# Mutating a minibinder against a HicB family antitoxin

The target is a HicB family antitoxin from a type II toxin-antitoxin system of Flavobacteriales, possibly a single domain of the protein.

Target sequence: MEFIKGKYRIVTGITTEYKINPQNPKYFAKFVNDNIMTLGHTEDEAIERLKNLYEEYKSKNKLHPILSDQVLNPFVPKEKFEKYFLNGISIDFFELIGEDSCTQIDDEYNIKDLELSTQQIELINTKYNIQVNEEDIIVNIFEQIEKSWA

The site is a broad surface of loops, helices and a short strand, mixing hydrophobic and charged side chains. A 91-residue minibinder meets it with helices 2 and 4.

Starting binder: MDKKIEEKIKALSENEKAQLAAYNFILRRVIKASKELSKEEYKKFLNDLIKLLKEIGEEEAKGLSKEEKELLEYGVDALVNMAEQRIEFAD

Folding the sequences together gives this model.
């Protein structure tokens, strides 16, 4: 199999479940442009499981976005998803508000779609020194955060 | 099972935005269950979720176009995988 880290842009990270209970699998693996994740106690185990899942979909002739090698992540334009997930901004943002650090969004997802409490909004505004409103697009907020981090 | 979970599953065939909303909503509930439930209750929750996904997925498919069925199948498969991965490691 030629699906290796880097060829199809596989990313890994530490699961929220592990932070809650260390007996849970520590790592996830996913293709950058896909919503589906696999888990493992090691990074390599998570990646191997991802490759096996992909082979299973191929063997069953299922339509899976990654098989076509097109821009297939329906949630975020490929460049924006890769940028903000890999540079840690999306991880920092979602951890701040108590959501899973692997949360996926599309390019139209806004603050209202997250259904945040007033307290969560105040945390965002305070930490990043911004003023979000319900109509603010999340990826545009990530852009603002990036500029302030510079 | 949370009735909002059922609503999100029924929306999987609509479009890509509905799939994102459903995935994130259900993942949030899975993570919350992992934190709040005993191991046995958590495994039951995950198995019940898989059962619900399959039952609603089969029912919703009956009136769909080929393209809508493919979108529904992808969304259901993604959510079933999410639950199965966690069941596998809960043993």
């Amino acid at each position: 199999m030629e699906f290796i880290k880097g060829k199809y842009r596989i990313v890994t990270g530490i699961t929220t479940e592990y932070k809650i209970n260390p007996q849970n699998p520590k790592y996830f693996a996913k293709f950058v442009n896909d919503n589906i994740m696999t888990l493992g106690h090691t990074e390599d185990e998570a990646i191997e499981r991802l490759k096996n899942l992909y082979e299973e979909y191929k063997s069953k002739n299922k339509l899976h976005p990654i098989l076509s090698d097109q821009v297939l992540n329906p949630f975020v334009p490929k460049e924006k998803f890769e940028k903000y997930f890999l540079n840690g901004i999306s991880i920092d943002f979602f951890e701040l508000i108590g959501e899973d650090s692997c949360t996926q969004i599309d390019d139209e997802y806004n603050i209202k779609d997250l259904e945040l409490s007033t307290q969560q909004i105040e945390l965002i505004n305070t930490k990043y020194n911004i003023q979000v409103n319900e109509e603010d697009i999340i990826v545009n907020i990530f852009e603002q955060i990036e500029k302030s981090w510079a | 099972m949370d009735k909002k979970i059922e609503e999100k599953i029924k929306a999987l065939s609509e479009n890509e935005k509905a799939q994102l909303a459903a995935y994130n909503f259900i993942l949030r509930r899975v993570i919350k269950a992992s934190k709040e439930l005993s191991k046995e209750e958590y495994k039951k929750f995950l198995n019940d979720l898989i059962k619900l996904l399959k039952e609603i997925g089969e029912e919703e498919a009956k009136g769909l176009s080929k393209e809508e069925k493919e979108l529904l199948e992808y969304g259901v498969d993604a959510l079933v995988n999410m639950a199965e991965q966690r069941i596998e490691f809960a043993d």

All structures and outcomes here are computed, and none has been confirmed by experiment. Each variant is made from, and compared with, the best design so far, called the incumbent. Mutations are always in the binder.

## N81W

What does tryptophan do at position 81, on helix 4? This variant is predicted to bind far worse. The binder's Asn81 hydrogen bonds to the backbone of target Met37, whereas with Trp81 no reliable complex emerges. The large ring may not fit where a small amide reaches the backbone.

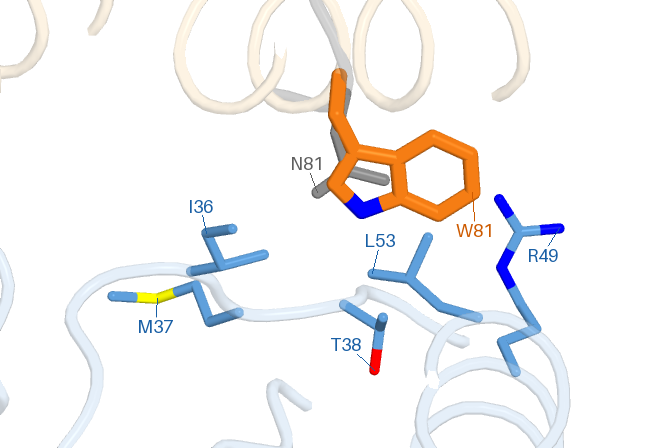
N81W is shown near target Ile36, Met37 and Thr38, with the old side chain gray, the new one orange and target residues blue. Here and below, any dashes link polar atoms that lie close in one sampled model; the text goes by what most predictions agree on, which may be fewer bonds.

## F89S

How does serine fare at position 89, late in helix 4? The predicted loss is large. The binder's Phe89 rests against target Pro25, Leu39, Gly40, His41 and Arg49, and the serine variant has no dependable docking. A small hydroxyl side chain probably cannot cover that patch.

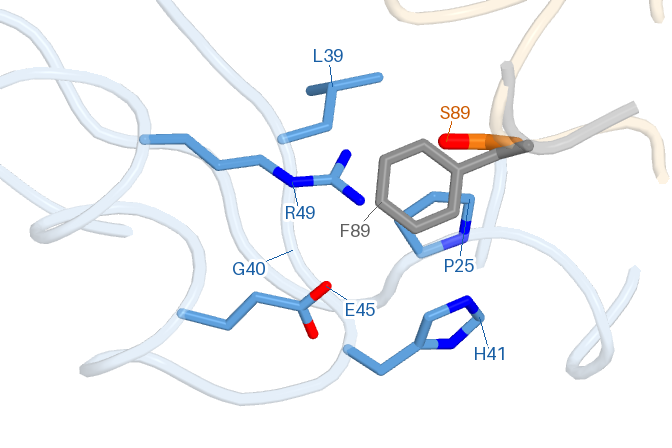
F89S is shown with target Pro25, Leu39, Gly40, His41 and Arg49.

## E88W

What follows from tryptophan at neighboring position 88? The modelled interaction gets weaker. The binder's Glu88 forms a salt bridge with target Arg49, while Trp88 lies against the same arginine. Aromatic rings can pair well with arginine, so this bulky one may simply be an awkward fit.

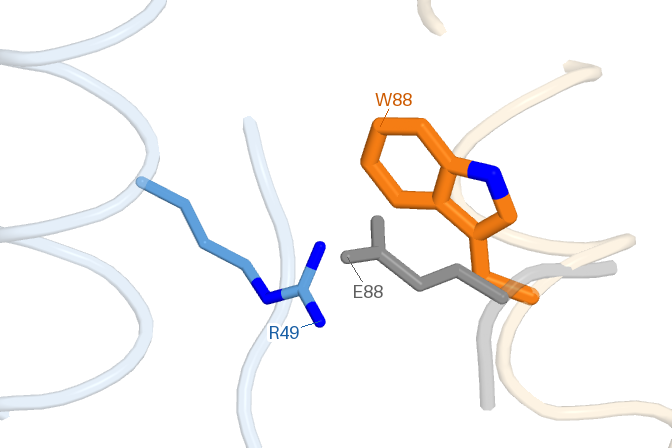
E88W is shown beside target Arg49.

## E16G, Q85F and F89L

What happens when one mutation on helix 2 joins two on helix 4? The result is a far poorer predicted binder, with no trustworthy pose. In the incumbent, Glu16 touches target Pro74, Gln85 hydrogen bonds to the backbone of target Leu39, and Phe89 covers its patch. Glycine tends to loosen helices, phenylalanine lacks glutamine's amide, and leucine offers less surface than a ring, so any of the three could contribute.

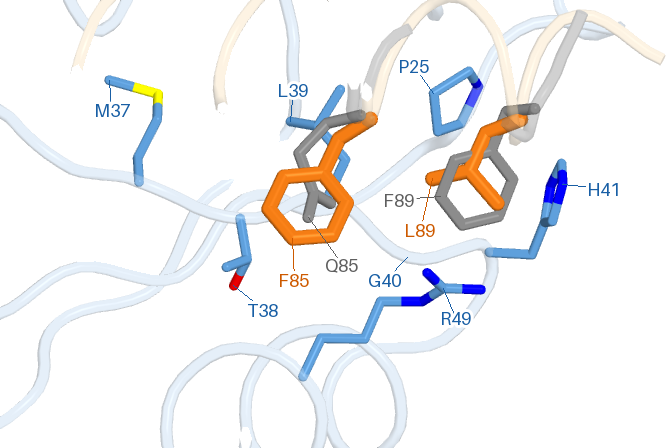
Q85F and F89L are shown with target Pro25, Thr38, Leu39 and Arg49.

## E73Q

Does the charge at position 73, on helix 4, matter? Predicted binding is essentially unchanged. The binder's Glu73 only grazes target Lys62, and Gln73 makes no lasting contact, which suggests the charge contributes little. Binder Asn24 adds a hydrogen bond to target Tyr109, but the starting design remains the incumbent.

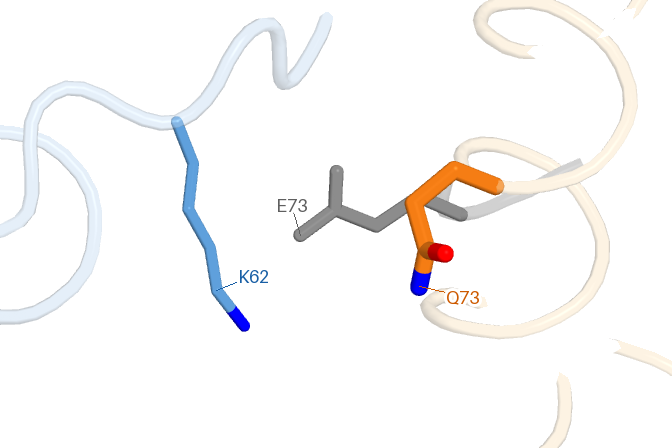
E73Q is shown near target Lys62.

## E16K, L49I and E70R

What comes of two charge reversals and a leucine-to-isoleucine swap? The modelled interaction gets stronger, and all three mutations are carried forward. On helix 2, Lys16 keeps glutamate's contact with target Pro74 and also reaches Phe75. On helix 4, Arg70 touches target Leu63 just as Glu70 does, while position 49, on helix 3, has no consistent target contact in either form. Added positive charge may suit this rather acidic target, but no single mutation can take the credit.

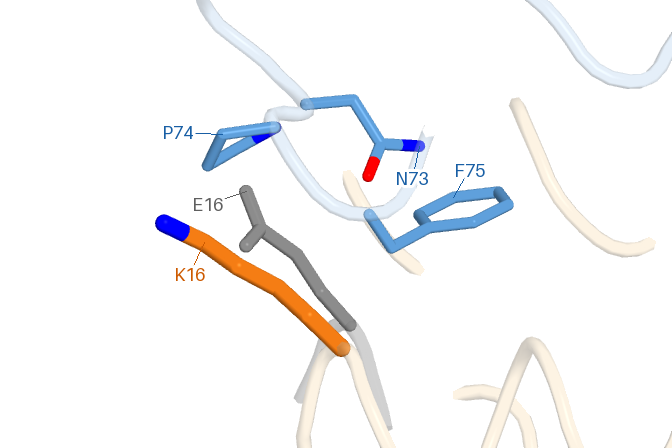
E16K is shown with target Asn73, Pro74 and Phe75.

## K16F, D77S and Q85L

How does the new incumbent respond to these three uncharged replacements? It is predicted to bind far worse. Binder Phe16 retains target Pro74 but loses Phe75. On helix 4, Ser77 gives up aspartate's salt bridge to target Lys62 and merely brushes Tyr57. Leu85 still lies against target Thr38 and Leu39, but cannot make glutamine's hydrogen bonds to the Leu39 backbone and Arg49. The lost polar pairings are a plausible cause, though their effects cannot be separated.

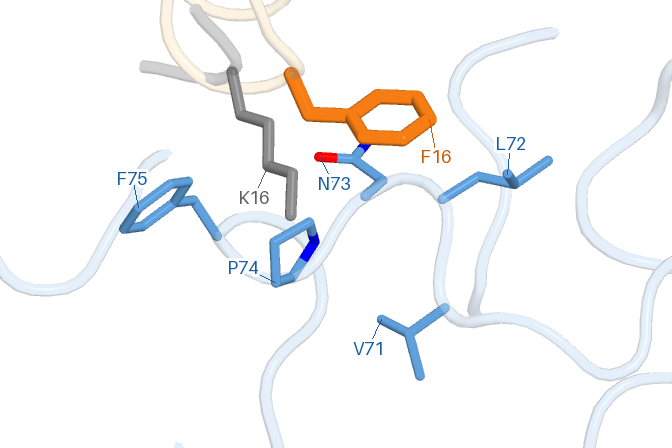
K16F is shown with target Asn73, Pro74 and Phe75.

## L20I

What does moving a side-chain branch do at position 20, on helix 2? It brings a predicted gain, and Ile20 joins the incumbent. Both residues sit against target Gln104, Ile105, Asp106 and Tyr109, so the local contacts do not explain the difference. Farther away, binder Tyr74 gains target Pro74 and binder Gln85 gains Met37, while contacts with target Leu63 and Ile36 lapse. Isoleucine may seat the binder a little differently.

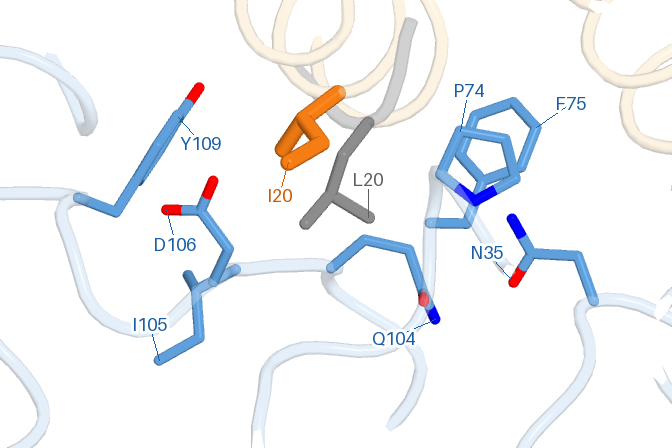
L20I is shown with target Gln104, Ile105, Asp106 and Tyr109.

## K16L, D77E and F89E

What is the effect of one leucine and two glutamates? The modelled interaction gets much weaker, and no convincing complex forms. In the incumbent, Lys16 has a salt bridge to target Asp106, and Asp77 pairs with target Lys62 and His64. Leucine removes the first charge, glutamate lengthens the second side chain, and Glu89 substitutes an acid for the ring over target Pro25 and Leu39. Given F89S, losing that ring is a likely contributor.

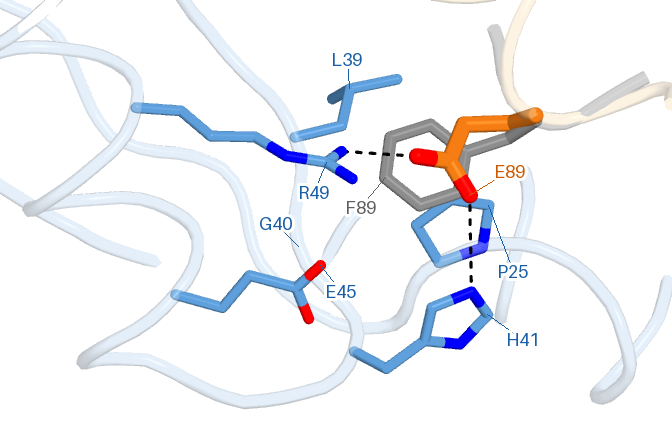
F89E is shown with target Pro25, Leu39, Gly40, His41 and Arg49.

## I31K

How does lysine fare at position 31, on helix 2? This is a much poorer predicted binder. Binder Ile31 nestles against target Thr16 and Glu17. Lys31 hydrogen bonds to Thr16 and forms a salt bridge with target Asp100, but no longer packs against Glu17. These polar bonds may not repay the cost of drawing a charge out of water and losing a compact hydrophobic side chain.

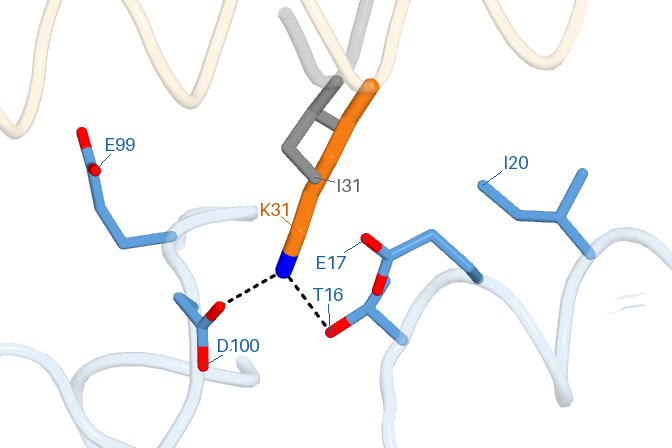
I31K is shown with target Thr16, Glu17 and Asp100.

## N81R

What happens with arginine at position 81? A large predicted loss follows. Binder Arg81 touches target Ile36 and Leu53, forms a salt bridge with Glu56 and hydrogen bonds to Tyr57. However, asparagine's bond to the target Met37 backbone is gone, and the new charge sits near target Lys62. The backbone bond seems to be worth more than the added contacts.

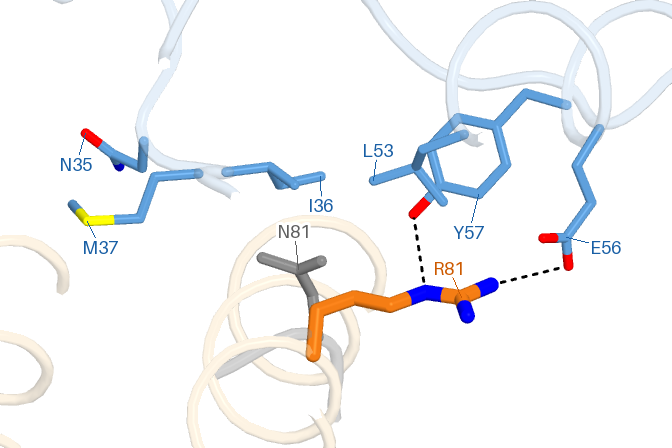
N81R is shown with target Ile36, Met37, Leu53, Glu56 and Tyr57.

## I20N

What does a polar side chain of similar size do at position 20? The variant is predicted to bind worse. Binder Asn20 hydrogen bonds to target Asn35 but abandons isoleucine's packing against target Gln104, Ile105, Asp106 and Tyr109. One hydrogen bond apparently does not replace that fit.

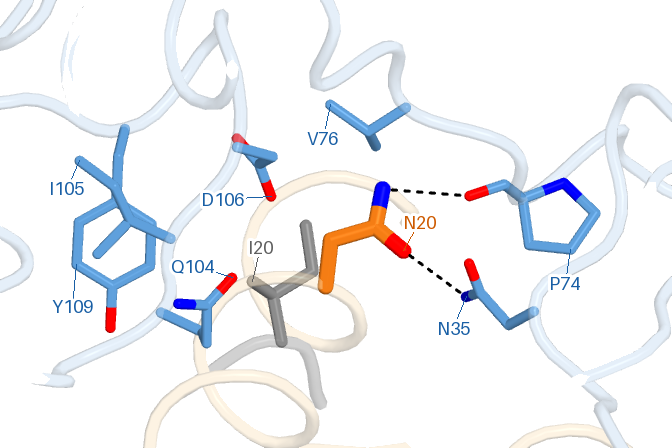
I20N is shown with target Asn35, Gln104, Ile105, Asp106 and Tyr109.

## N81K

How does lysine do at position 81? Here the modelled interaction gets far weaker. Binder Lys81 reaches target Leu53 and forms a salt bridge with Glu56, again at the expense of the Met37 backbone bond. Tryptophan, arginine and lysine differ in chemistry but are all bigger than asparagine, which points to a need for a short hydrogen-bonding side chain.

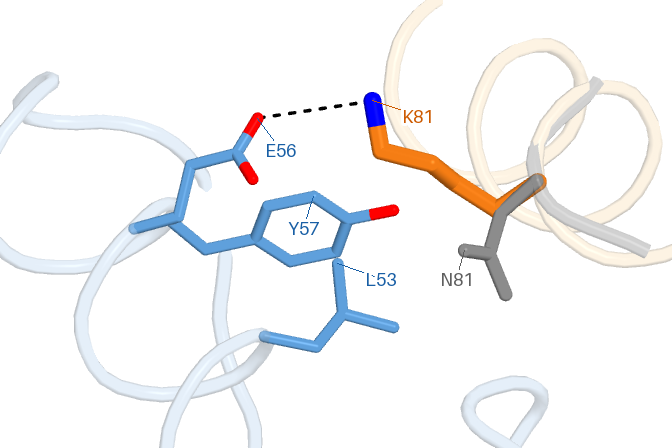
N81K is shown with target Leu53, Glu56 and Tyr57, the old binder laid onto the new pose.

## K17N, Q85H and R86Y

What results from changing position 17 on helix 2 along with two neighbors on helix 4? The predicted loss is severe, and the binder's placement becomes uncertain. The incumbent's Lys17 and Arg86 form salt bridges with target Asp113 and Glu17, respectively, and its Gln85 bonds to the target Leu39 backbone and Arg49. Both positive charges go, and histidine may not match glutamine's reach. The share of each mutation is unknown.

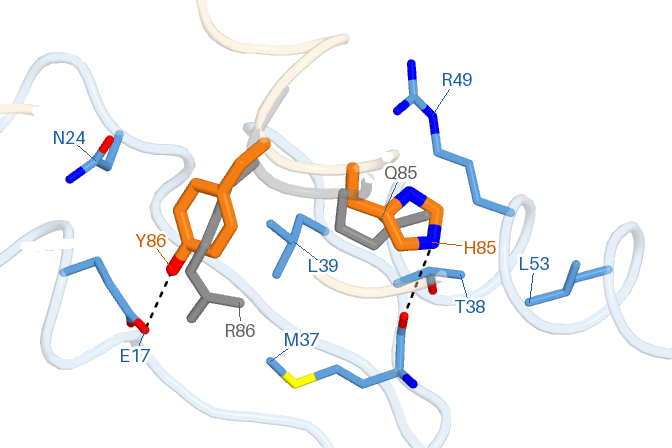
Q85H and R86Y are shown with target Glu17, Thr38, Leu39 and Arg49.

## L71I, D77E and N81Y

How do three mutations along helix 4 combine? They make a far poorer predicted binder. Ile71 trades leucine's contact with target Pro74 for Phe75. Glu77 only skims target His64, losing aspartate's hydrogen bond there and its salt bridge to Lys62. Tyr81 lies against target Ile36, Thr38 and Leu53 without bonding to the Met37 backbone, although binder Gln85 now does. This fits the other results at position 81 without isolating the cause.

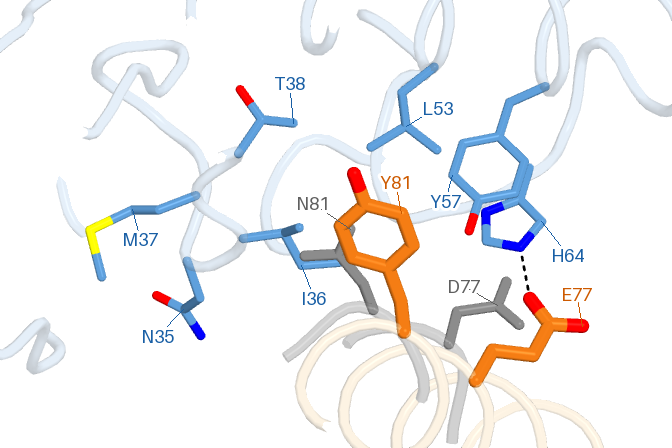
N81Y and D77E are shown with target Ile36, Met37, Thr38, Leu53 and His64.

## I20Y

What does an aromatic ring do at position 20? It gives a predicted loss. Binder Tyr20 keeps all of isoleucine's partners and adds target Asn35 and Phe75. Yet binder Tyr74 loses target Pro74 and binder Gln85 loses Met37, the contacts that arrive with L20I. The larger ring may nudge the binder out of its preferred seating.

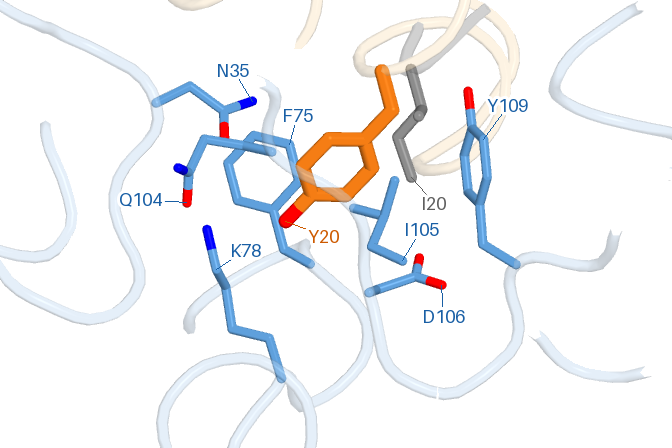
I20Y is shown with target Asn35, Phe75, Gln104, Ile105, Asp106 and Tyr109.

## L27E

How does an acid fare at position 27, on helix 2? The modelled interaction gets weaker. Binder Leu27 rests against target Asp100 and Cys102, whereas Glu27 has only a glancing contact with target Phe75. The pose shifts, and binder Lys17 loses its salt bridge to target Asp113. Lost hydrophobic packing and repulsion from Asp100 are both plausible reasons.

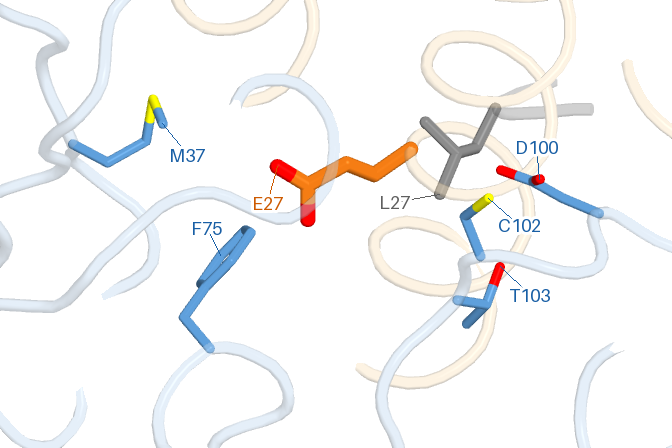
L27E is shown with target Phe75, Asp100 and Cys102.

## E88F

What does phenylalanine do at position 88? The variant is predicted to bind better and becomes the incumbent. Binder Phe88 exchanges the salt bridge with target Arg49 for packing against it, and binder Arg70 regains target Leu63. Tryptophan also touches Arg49 but gives a predicted loss in the starting design. The smaller ring may fit more comfortably, though the contacts do not distinguish the two and the backgrounds differ.

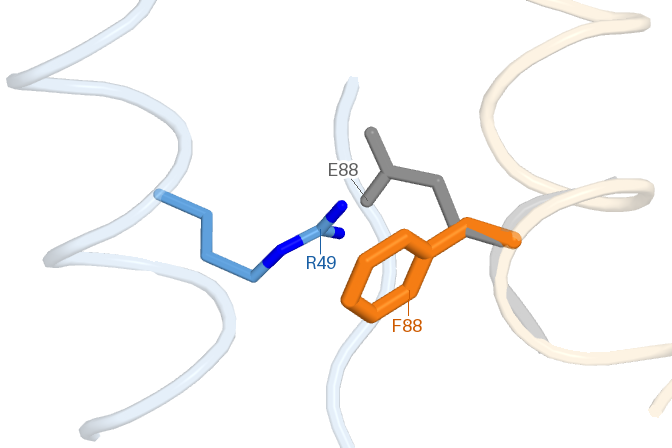
E88F is shown beside target Arg49.

## The resulting design

The best design carries E16K, L20I, L49I, E70R and E88F. It is predicted to bind far better than the start, with a confidently modelled interface.

Final binder: MDKKIEEKIKALSENKKAQIAAYNFILRRVIKASKELSKEEYKKFLNDIIKLLKEIGEEEAKGLSKEEKRLLEYGVDALVNMAEQRIFFAD

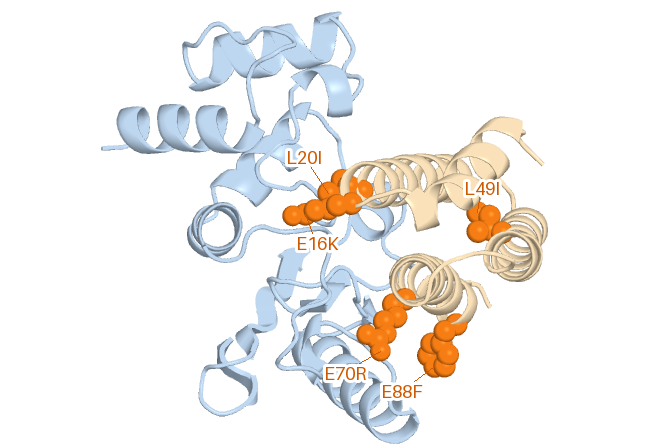
The whole final complex is shown with the target pale blue, the binder pale orange and side chains that differ from the start as orange spheres.

## What this target wants from a binder

On binder helix 2, the predictions favor medium-sized hydrophobic side chains: Ile20 against target Gln104 to Asp106 and Tyr109, Leu27 against target Asp100 and Cys102, and Ile31 against target Thr16 and Glu17. On helix 4, they favor Phe89 over the target patch around Pro25 and Leu39, Phe88 against target Arg49, and a short amide, Asn81, bonded to the target Met37 backbone.

The evidence is less direct for binder Gln85 at the target strand and for the salt bridges of binder Lys17, Asp77 and Arg86, which change only in combinations. Likewise, binder Lys16, Ile49 and Arg70 are favored only as a group. Position 73 takes glutamate or glutamine about equally.

The predictions argue against larger side chains at binder position 81, asparagine or tyrosine at 20, an acid at 27, lysine at 31, tryptophan at 88 and loss of the ring at 89. Across this site, they tend to favor a close fit of size and chemistry over simply adding contacts.